# Side-chain substitutions in a minibinder against an ANTAR domain

A methionine sits in a loop at one edge of this site, beside helices that display both leucines and arginines. The target is an ANTAR domain-containing protein from Actinomycetes, and its partner is an 85-residue minibinder.

Target sequence: MADTATIGILQERAVRHGETLSEQLQTALNSRVTIEQAKGVLAVTGGLSMNDAFTALRAYARSHNLMLGNVARALAERKLDPALLLPRRDHTS

Starting binder: SNEIEKALLKKFLEAAEKEFEYAEKNDEDYYNVEEIFKLLQQFPSVKKEAKKYFKQFMKAESKKEEAKVIKGAKKWVKEALKKLQ

Folding the sequences together gives this model.
């Protein structure tokens, strides 16, 4: 028979896991406008089409195992340098 | 409990269905599709199917291929919701 403390720990972990998942879902669902803003930042900064801006945004999020909406928010809030997401320039200097 | 997890899964599947329908109706980038597949993998009862669609989406090489994956995933989500009723 599992003791009461062990049952309480497992139940609390399950609740916190569900809360984390719910927050992640809500972030994903609420990010559409922010993602469009980030695409605009990349398009202007890098001279990219909107499609290429999205590709760069998604590639950065994928390579860093980050949610797309969080990367977009960091760009829109100027907390992430858009140059880090743009195609590499030749090392000619 | 299992009842809390079933209610949460239902909420996630409903959100997934809405997002996939939005993606099909709008000629826009598919913003949250892979994140939704990742999140659904946290539910054992749908993990196998969610992982399958995630892999198909990540391997797609065009928006047309991505749209086909999204169409199939939407049908799957609708069936999964029926099983929860």
């Amino acid at each position: 028979m599992a003791d009461t403390a062990t049952i309480g720990i497992l139940q609390e972990r399950a609740v916190r896991h569900g809360e984390t998942l719910s927050e992640q879902l809500q972030t994903a669902l609420n990010s559409r406008v922010t993602i469009e803003q980030a695409k605009g930042v990349l398009a202007v900064t890098g001279g990219l089409s909107m499609n290429d801006a999205f590709t760069a945004l998604r590639a950065y999020a994928r390579s860093h195992n980050l949610m797309l909406g969080n990367v977009a928010r960091a760009l829109a809030e100027r907390k992430l340098d858009p140059a880090l997401l743009l195609p590499r320039r030749d090392h000619t200097s | 409990s299992n009842e809390i997890e079933k209610a949460l899964l239902k909420k996630f599947l409903e959100a997934a269905e809405k997002e996939f329908e939005y993606a099909e109706k709008n000629d826009e980038d598919y913003y949250n599709v892979e994140e939704i597949f990742k999140l659904l993998q946290q539910f054992p009862s749908v993990k196998k199917e969610a992982k399958k669609y995630f892999k198909q989406f990540m391997k797609a090489e065009s928006k047309k291929e991505e749209a086909k994956v999204i169409k199939g995933a939407k049908k799957w989500v609708k069936e999964a919701l029926k099983k929860l009723q």

All structures and outcomes here are computer predictions, with no binding measured. Each design makes one substitution in the incumbent, the best binder so far, and is compared with it.

## Design 1: E66W

Under E66W, predicted affinity moves downward. Glu66, in binder helix 4, forms a salt bridge with target Arg58. Tryptophan packs against that arginine but cannot pair with its charge, which probably explains the loss. The starting binder remains the incumbent.

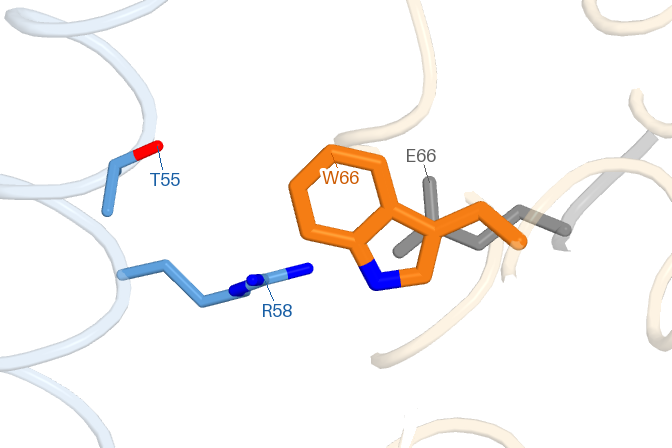
E66W near target Thr55 and Arg58, with the old side chain gray, the new one orange and target residues blue. Throughout, dashed lines are the polar contacts of just the one model drawn; only those that persist from model to model count as bonds in the text.

## Design 2: K63R

If K63R is made, binding is predicted to be comparable. Lys63, in binder helix 4, only grazes target Asn51, and arginine finds no lasting partner. Exchanging positive side chains at the periphery seems to matter little, and lysine stays.

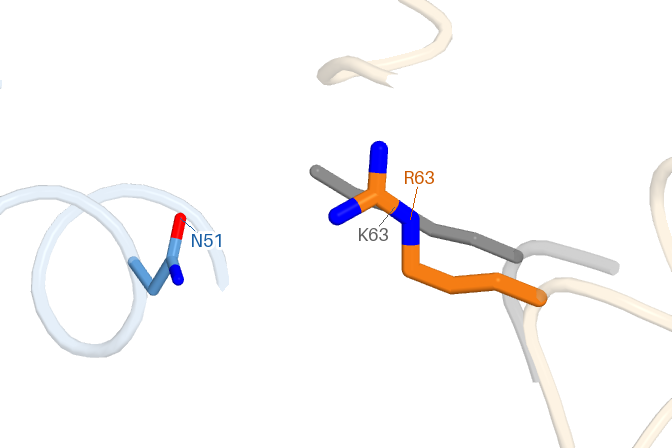
K63R near target Asn51.

## Design 3: L39S

Think of L39S as a predicted downgrade to binding. Leu39, in binder helix 2, rests against target Gln24 and Leu25. With the small, polar serine, the binder cannot be placed confidently, so its contacts are uncertain. Lost nonpolar bulk is a plausible cause, and leucine stays.

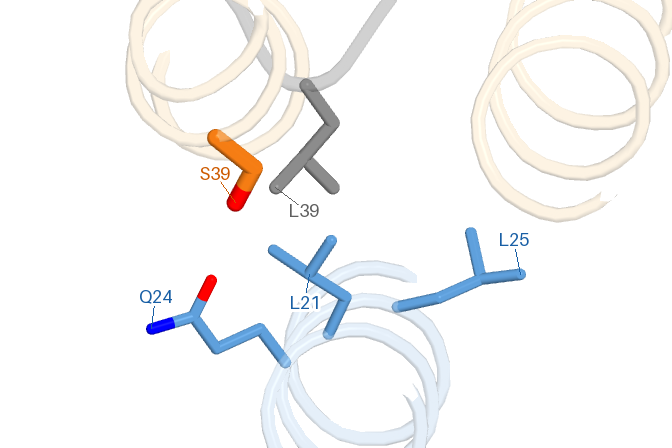
L39S near target Leu21, Gln24 and Leu25.

## Design 4: E34D

Under E34D, modelled affinity moves upward. Glu34, in binder helix 2, forms a salt bridge with target Arg62. Aspartate, one methylene shorter, instead packs against target Met67 and hydrogen-bonds to the Leu68 backbone, a role that binder Glu35 gives up.

The shorter reach may suit this backbone site, although other contacts also shift: binder Glu28 pairs with target Arg32, while binder Asp29 releases target Lys39. This design becomes the incumbent.

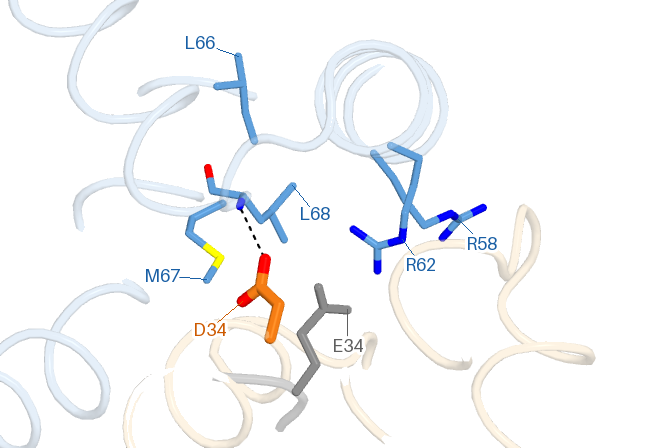
E34D near target Arg58, Arg62, Leu66, Met67 and Leu68.

## Design 5: F43H

If F43H is made, binding is likely to be poorer. Phe43, in a binder loop, lies against target Leu21, whereas histidine keeps no stable contact. The smaller, more polar ring is presumably a weaker partner for leucine, so phenylalanine stays.

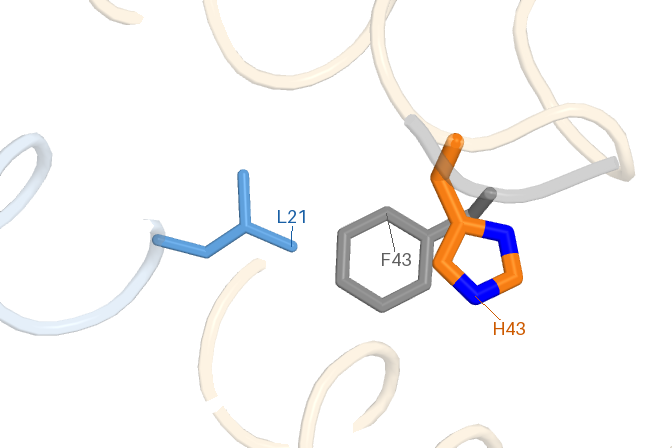
F43H near target Leu21.

## Design 6: E61N

Think of E61N as a computed upgrade to binding. Glu61, in a binder loop, brushes target Arg58, and asparagine brushes both Arg58 and Arg62. Such faint contacts explain little. However, binder Asp29 gains a salt bridge with Arg58, perhaps because a competing carboxylate is gone. The incumbent now carries E34D and E61N.

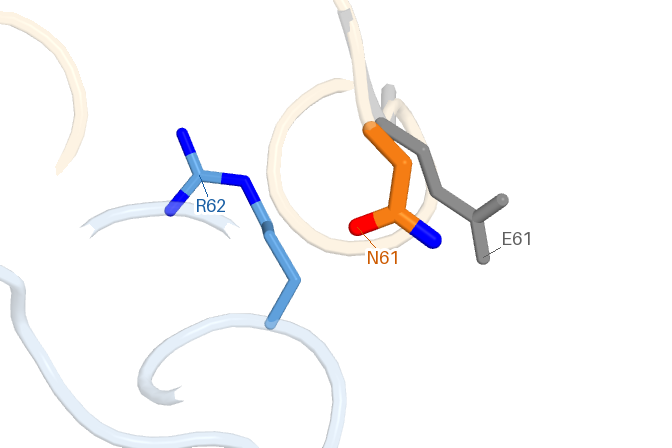
E61N near target Arg62.

## Design 7: F12I

Under F12I, predicted affinity scarcely moves. Phe12, in binder helix 1, covers target Leu21 and Leu25, while isoleucine reaches only Leu25. Binder Leu39 also comes to rest on Leu25, which may compensate. With no clear gain, phenylalanine stays.

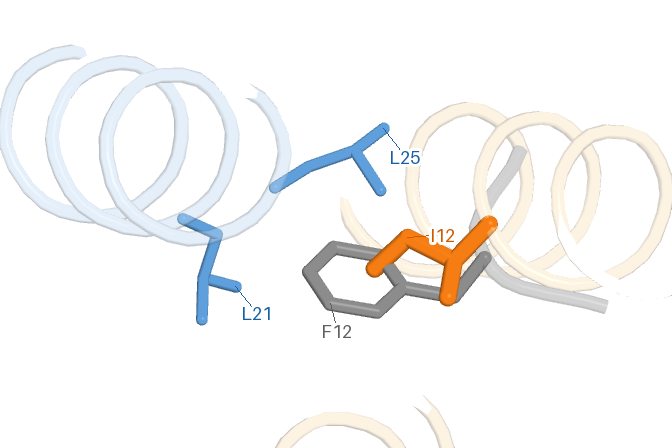
F12I near target Leu21 and Leu25.

## Design 8: F57Y

If F57Y is made, binding is expected to be poorer. Phe57, in binder helix 3, packs against target Arg62 and hydrogen-bonds to it through its own backbone. Tyrosine does the same, so its direct contacts do not explain the decline, though neighboring Met58 loses touch with target Asn65. The incumbent stands.

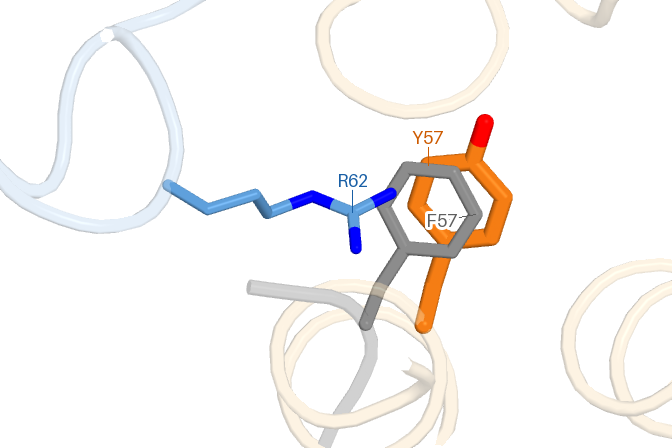
F57Y near target Arg62.

## Design 9: E28H

Think of E28H as a predicted upgrade to binding. Glu28, in a binder loop, has a salt bridge with target Arg32, whereas histidine only skims Arg32 and Glu36. In the starting complex, Glu28 lies close to the like charge of target Glu36, so relief of repulsion may outweigh the lost bridge. E28H joins E34D and E61N in the incumbent.

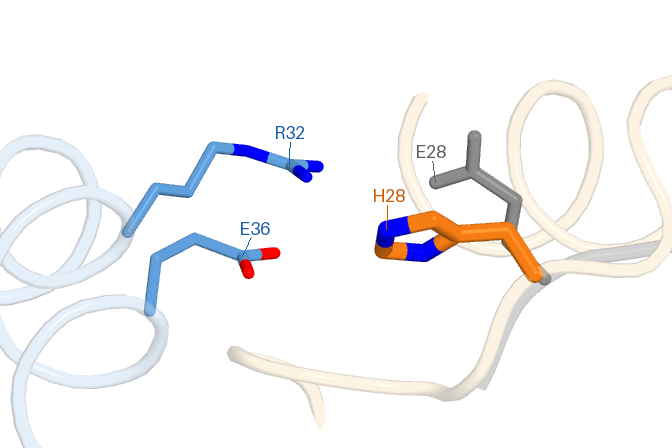
E28H near target Arg32 and Glu36.

## Design 10: K38Y

Under K38Y, computed affinity moves downward. Lys38, in binder helix 2, hardly reaches target Met67. Tyrosine packs against it, but binder Met58 loses its own contact with that methionine. The ring may displace an existing partner rather than add to the interface, and lysine stays.

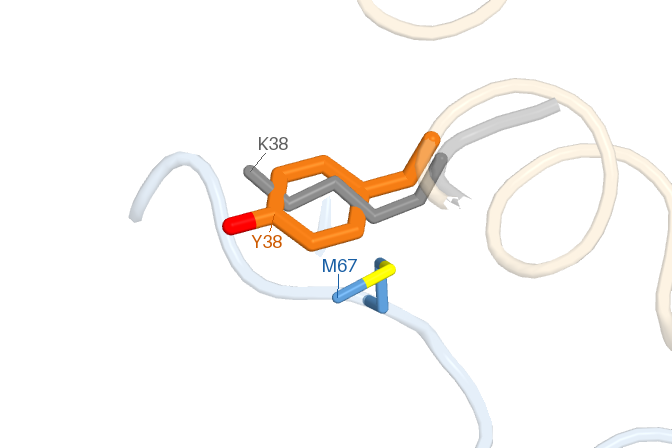
K38Y near target Met67.

## Design 11: K63I

If K63I is made, binding is likely to be poorer. Binder Lys63 now grazes target Arg58, as does isoleucine, so the local contacts offer no explanation. Elsewhere, binder Tyr31 loses its hydrogen bond to target Lys39. Since arginine is tolerated earlier, this position may prefer a long, charged side chain. The incumbent stands.

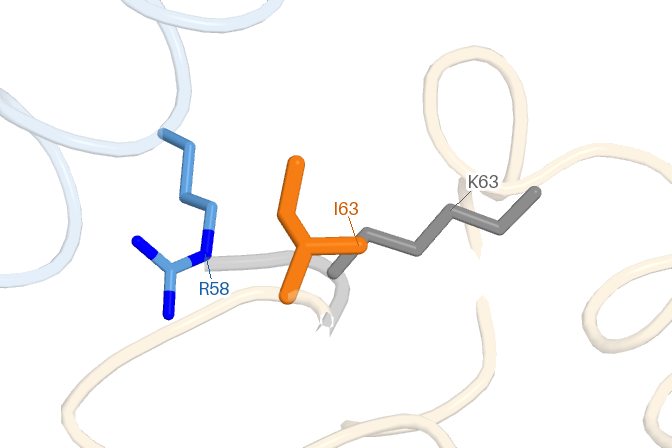
K63I near target Arg58.

## Design 12: E35Q

Think of E35Q as a major downgrade to predicted binding. Glu35, in binder helix 2, packs against target Ala28. Glutamine keeps that contact and adds Met67, while the hydrogen bond from binder Tyr31 to target Lys39 disappears. The two side chains are nearly the same shape, suggesting that charge matters, although no salt bridge accounts for it. Glutamate stays.

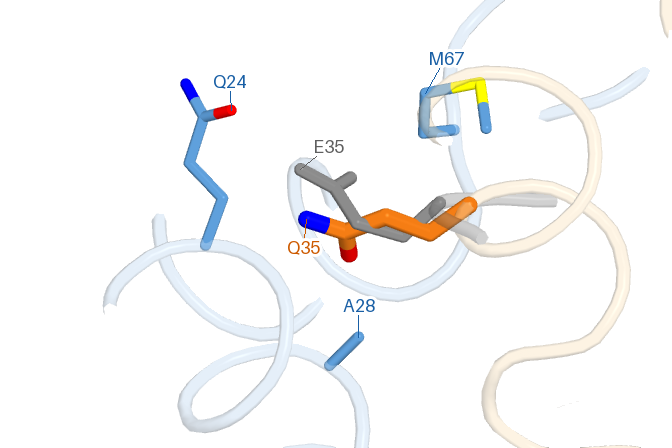
E35Q near target Gln24, Ala28 and Met67.

## Design 13: L39S

Under L39S, made in the current incumbent, predicted affinity moves sharply downward. Binder Leu39 packs against target Gln24, but serine holds no lasting contact. As in design 3, serine seems too small and polar to fill the space between the helices, and leucine stays.

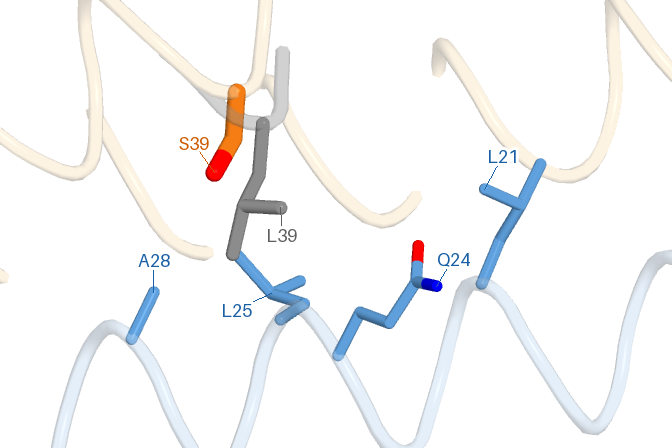
L39S near target Leu21, Gln24, Leu25 and Ala28.

## Design 14: E66F

If E66F is made, binding is predicted to be much poorer. Binder Glu66 now forms salt bridges with target Arg58 and Arg62, and phenylalanine replaces these with packing alone. Together with E66W, this suggests that an aromatic ring cannot stand in for negative charge here. Glutamate stays.

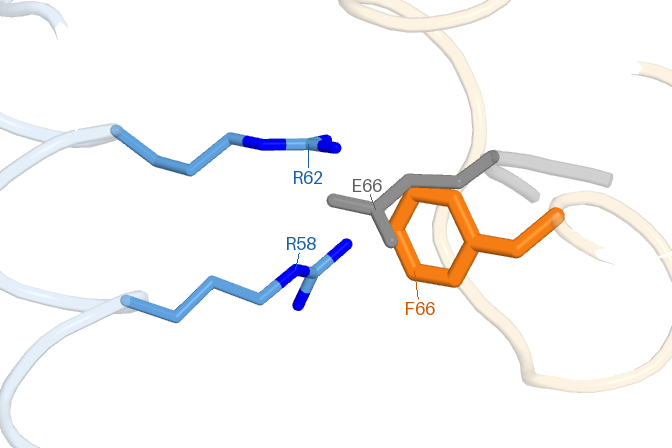
E66F near target Arg58 and Arg62.

## Design 15: D34E

Think of D34E as a large downgrade to modelled binding. Like Asp34, the restored glutamate touches target Met67 and hydrogen-bonds to the Leu68 backbone. It also packs on Leu68 and regains the Arg62 salt bridge. However, binder Phe54 loses Met67, and binder Tyr31 stops packing against target Glu36. The longer side chain may unsettle the surrounding fit, consistent with design 4. Aspartate stays.

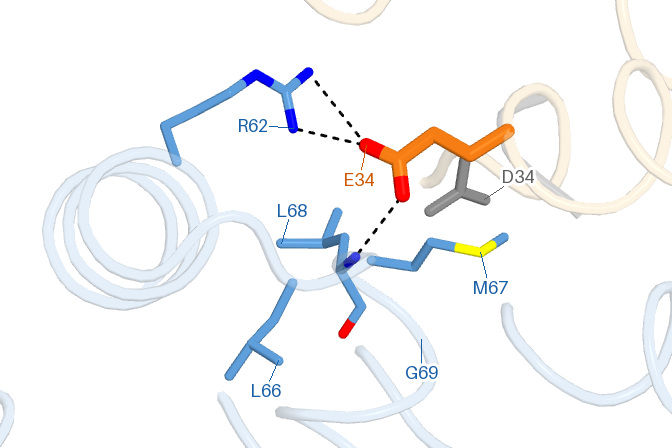
D34E near target Arg62, Leu66, Met67, Leu68 and Gly69.

## Design 16: F54R

Under F54R, computed affinity moves steeply downward. The binder's Phe54, in helix 3, packs against target Met67, while arginine finds no stable partner. Binder Tyr31 also loses its hold on target Glu36. A positive side chain is probably a poor cover for methionine, especially on an arginine-rich face. The incumbent stands.

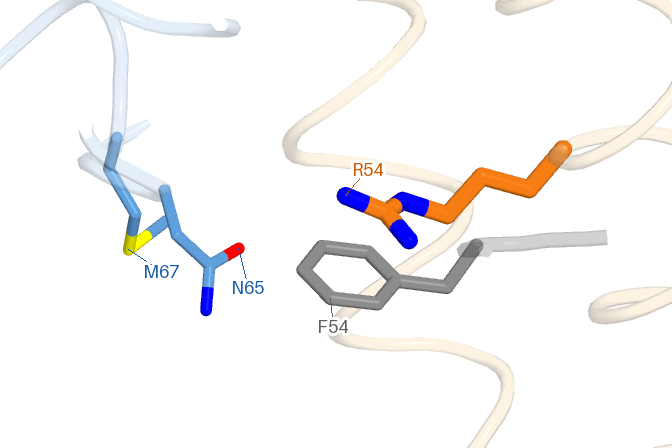
F54R near target Asn65 and Met67.

## The final binder

The best design carries E28H, E34D and E61N. It is predicted to bind far better than the starting binder, and its interface is modelled with confidence.

Final binder: SNEIEKALLKKFLEAAEKEFEYAEKNDHDYYNVDEIFKLLQQFPSVKKEAKKYFKQFMKANSKKEEAKVIKGAKKWVKEALKKLQ

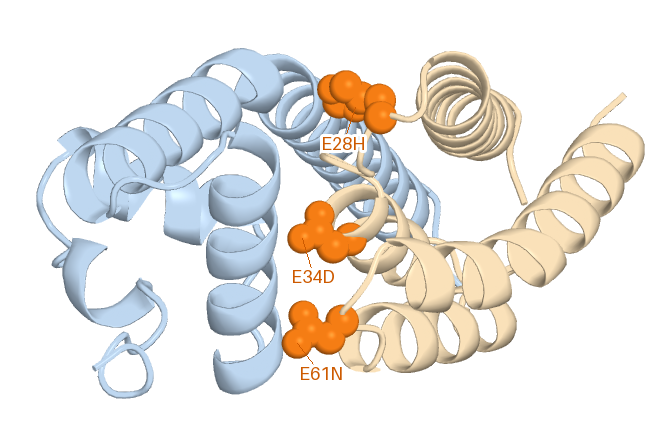
The final complex, with the target pale blue, the binder pale orange and the side chains that differ from the start as orange spheres.

## What this target wants

Along target Leu21, Gln24 and Leu25, the predictions favor sizable nonpolar side chains: leucine at binder position 39, phenylalanine at 43, and either phenylalanine or isoleucine at 12. Around target Met67, they favor binder Phe54 and a short Asp34 that reaches the Leu68 backbone, with glutamate retained at 35.

At target Arg58 and Arg62, they favor the negative charge of binder Glu66, with Phe57 alongside and asparagine at 61. Near target Glu36, histidine is preferred to glutamate at binder position 28. Binder Tyr31 spans target Arg32, Ile35, Glu36 and Phe54 and hydrogen-bonds to Glu36 and Lys39. It appears central, though it is never substituted.

The predictions argue against polar replacements at binder positions 39, 43 and 54, aromatics at 66, tyrosine at 38 or 57, and isoleucine at 63. They also caution against valuing a salt bridge in isolation, since the preferred residues at 28 and 34 each give one up.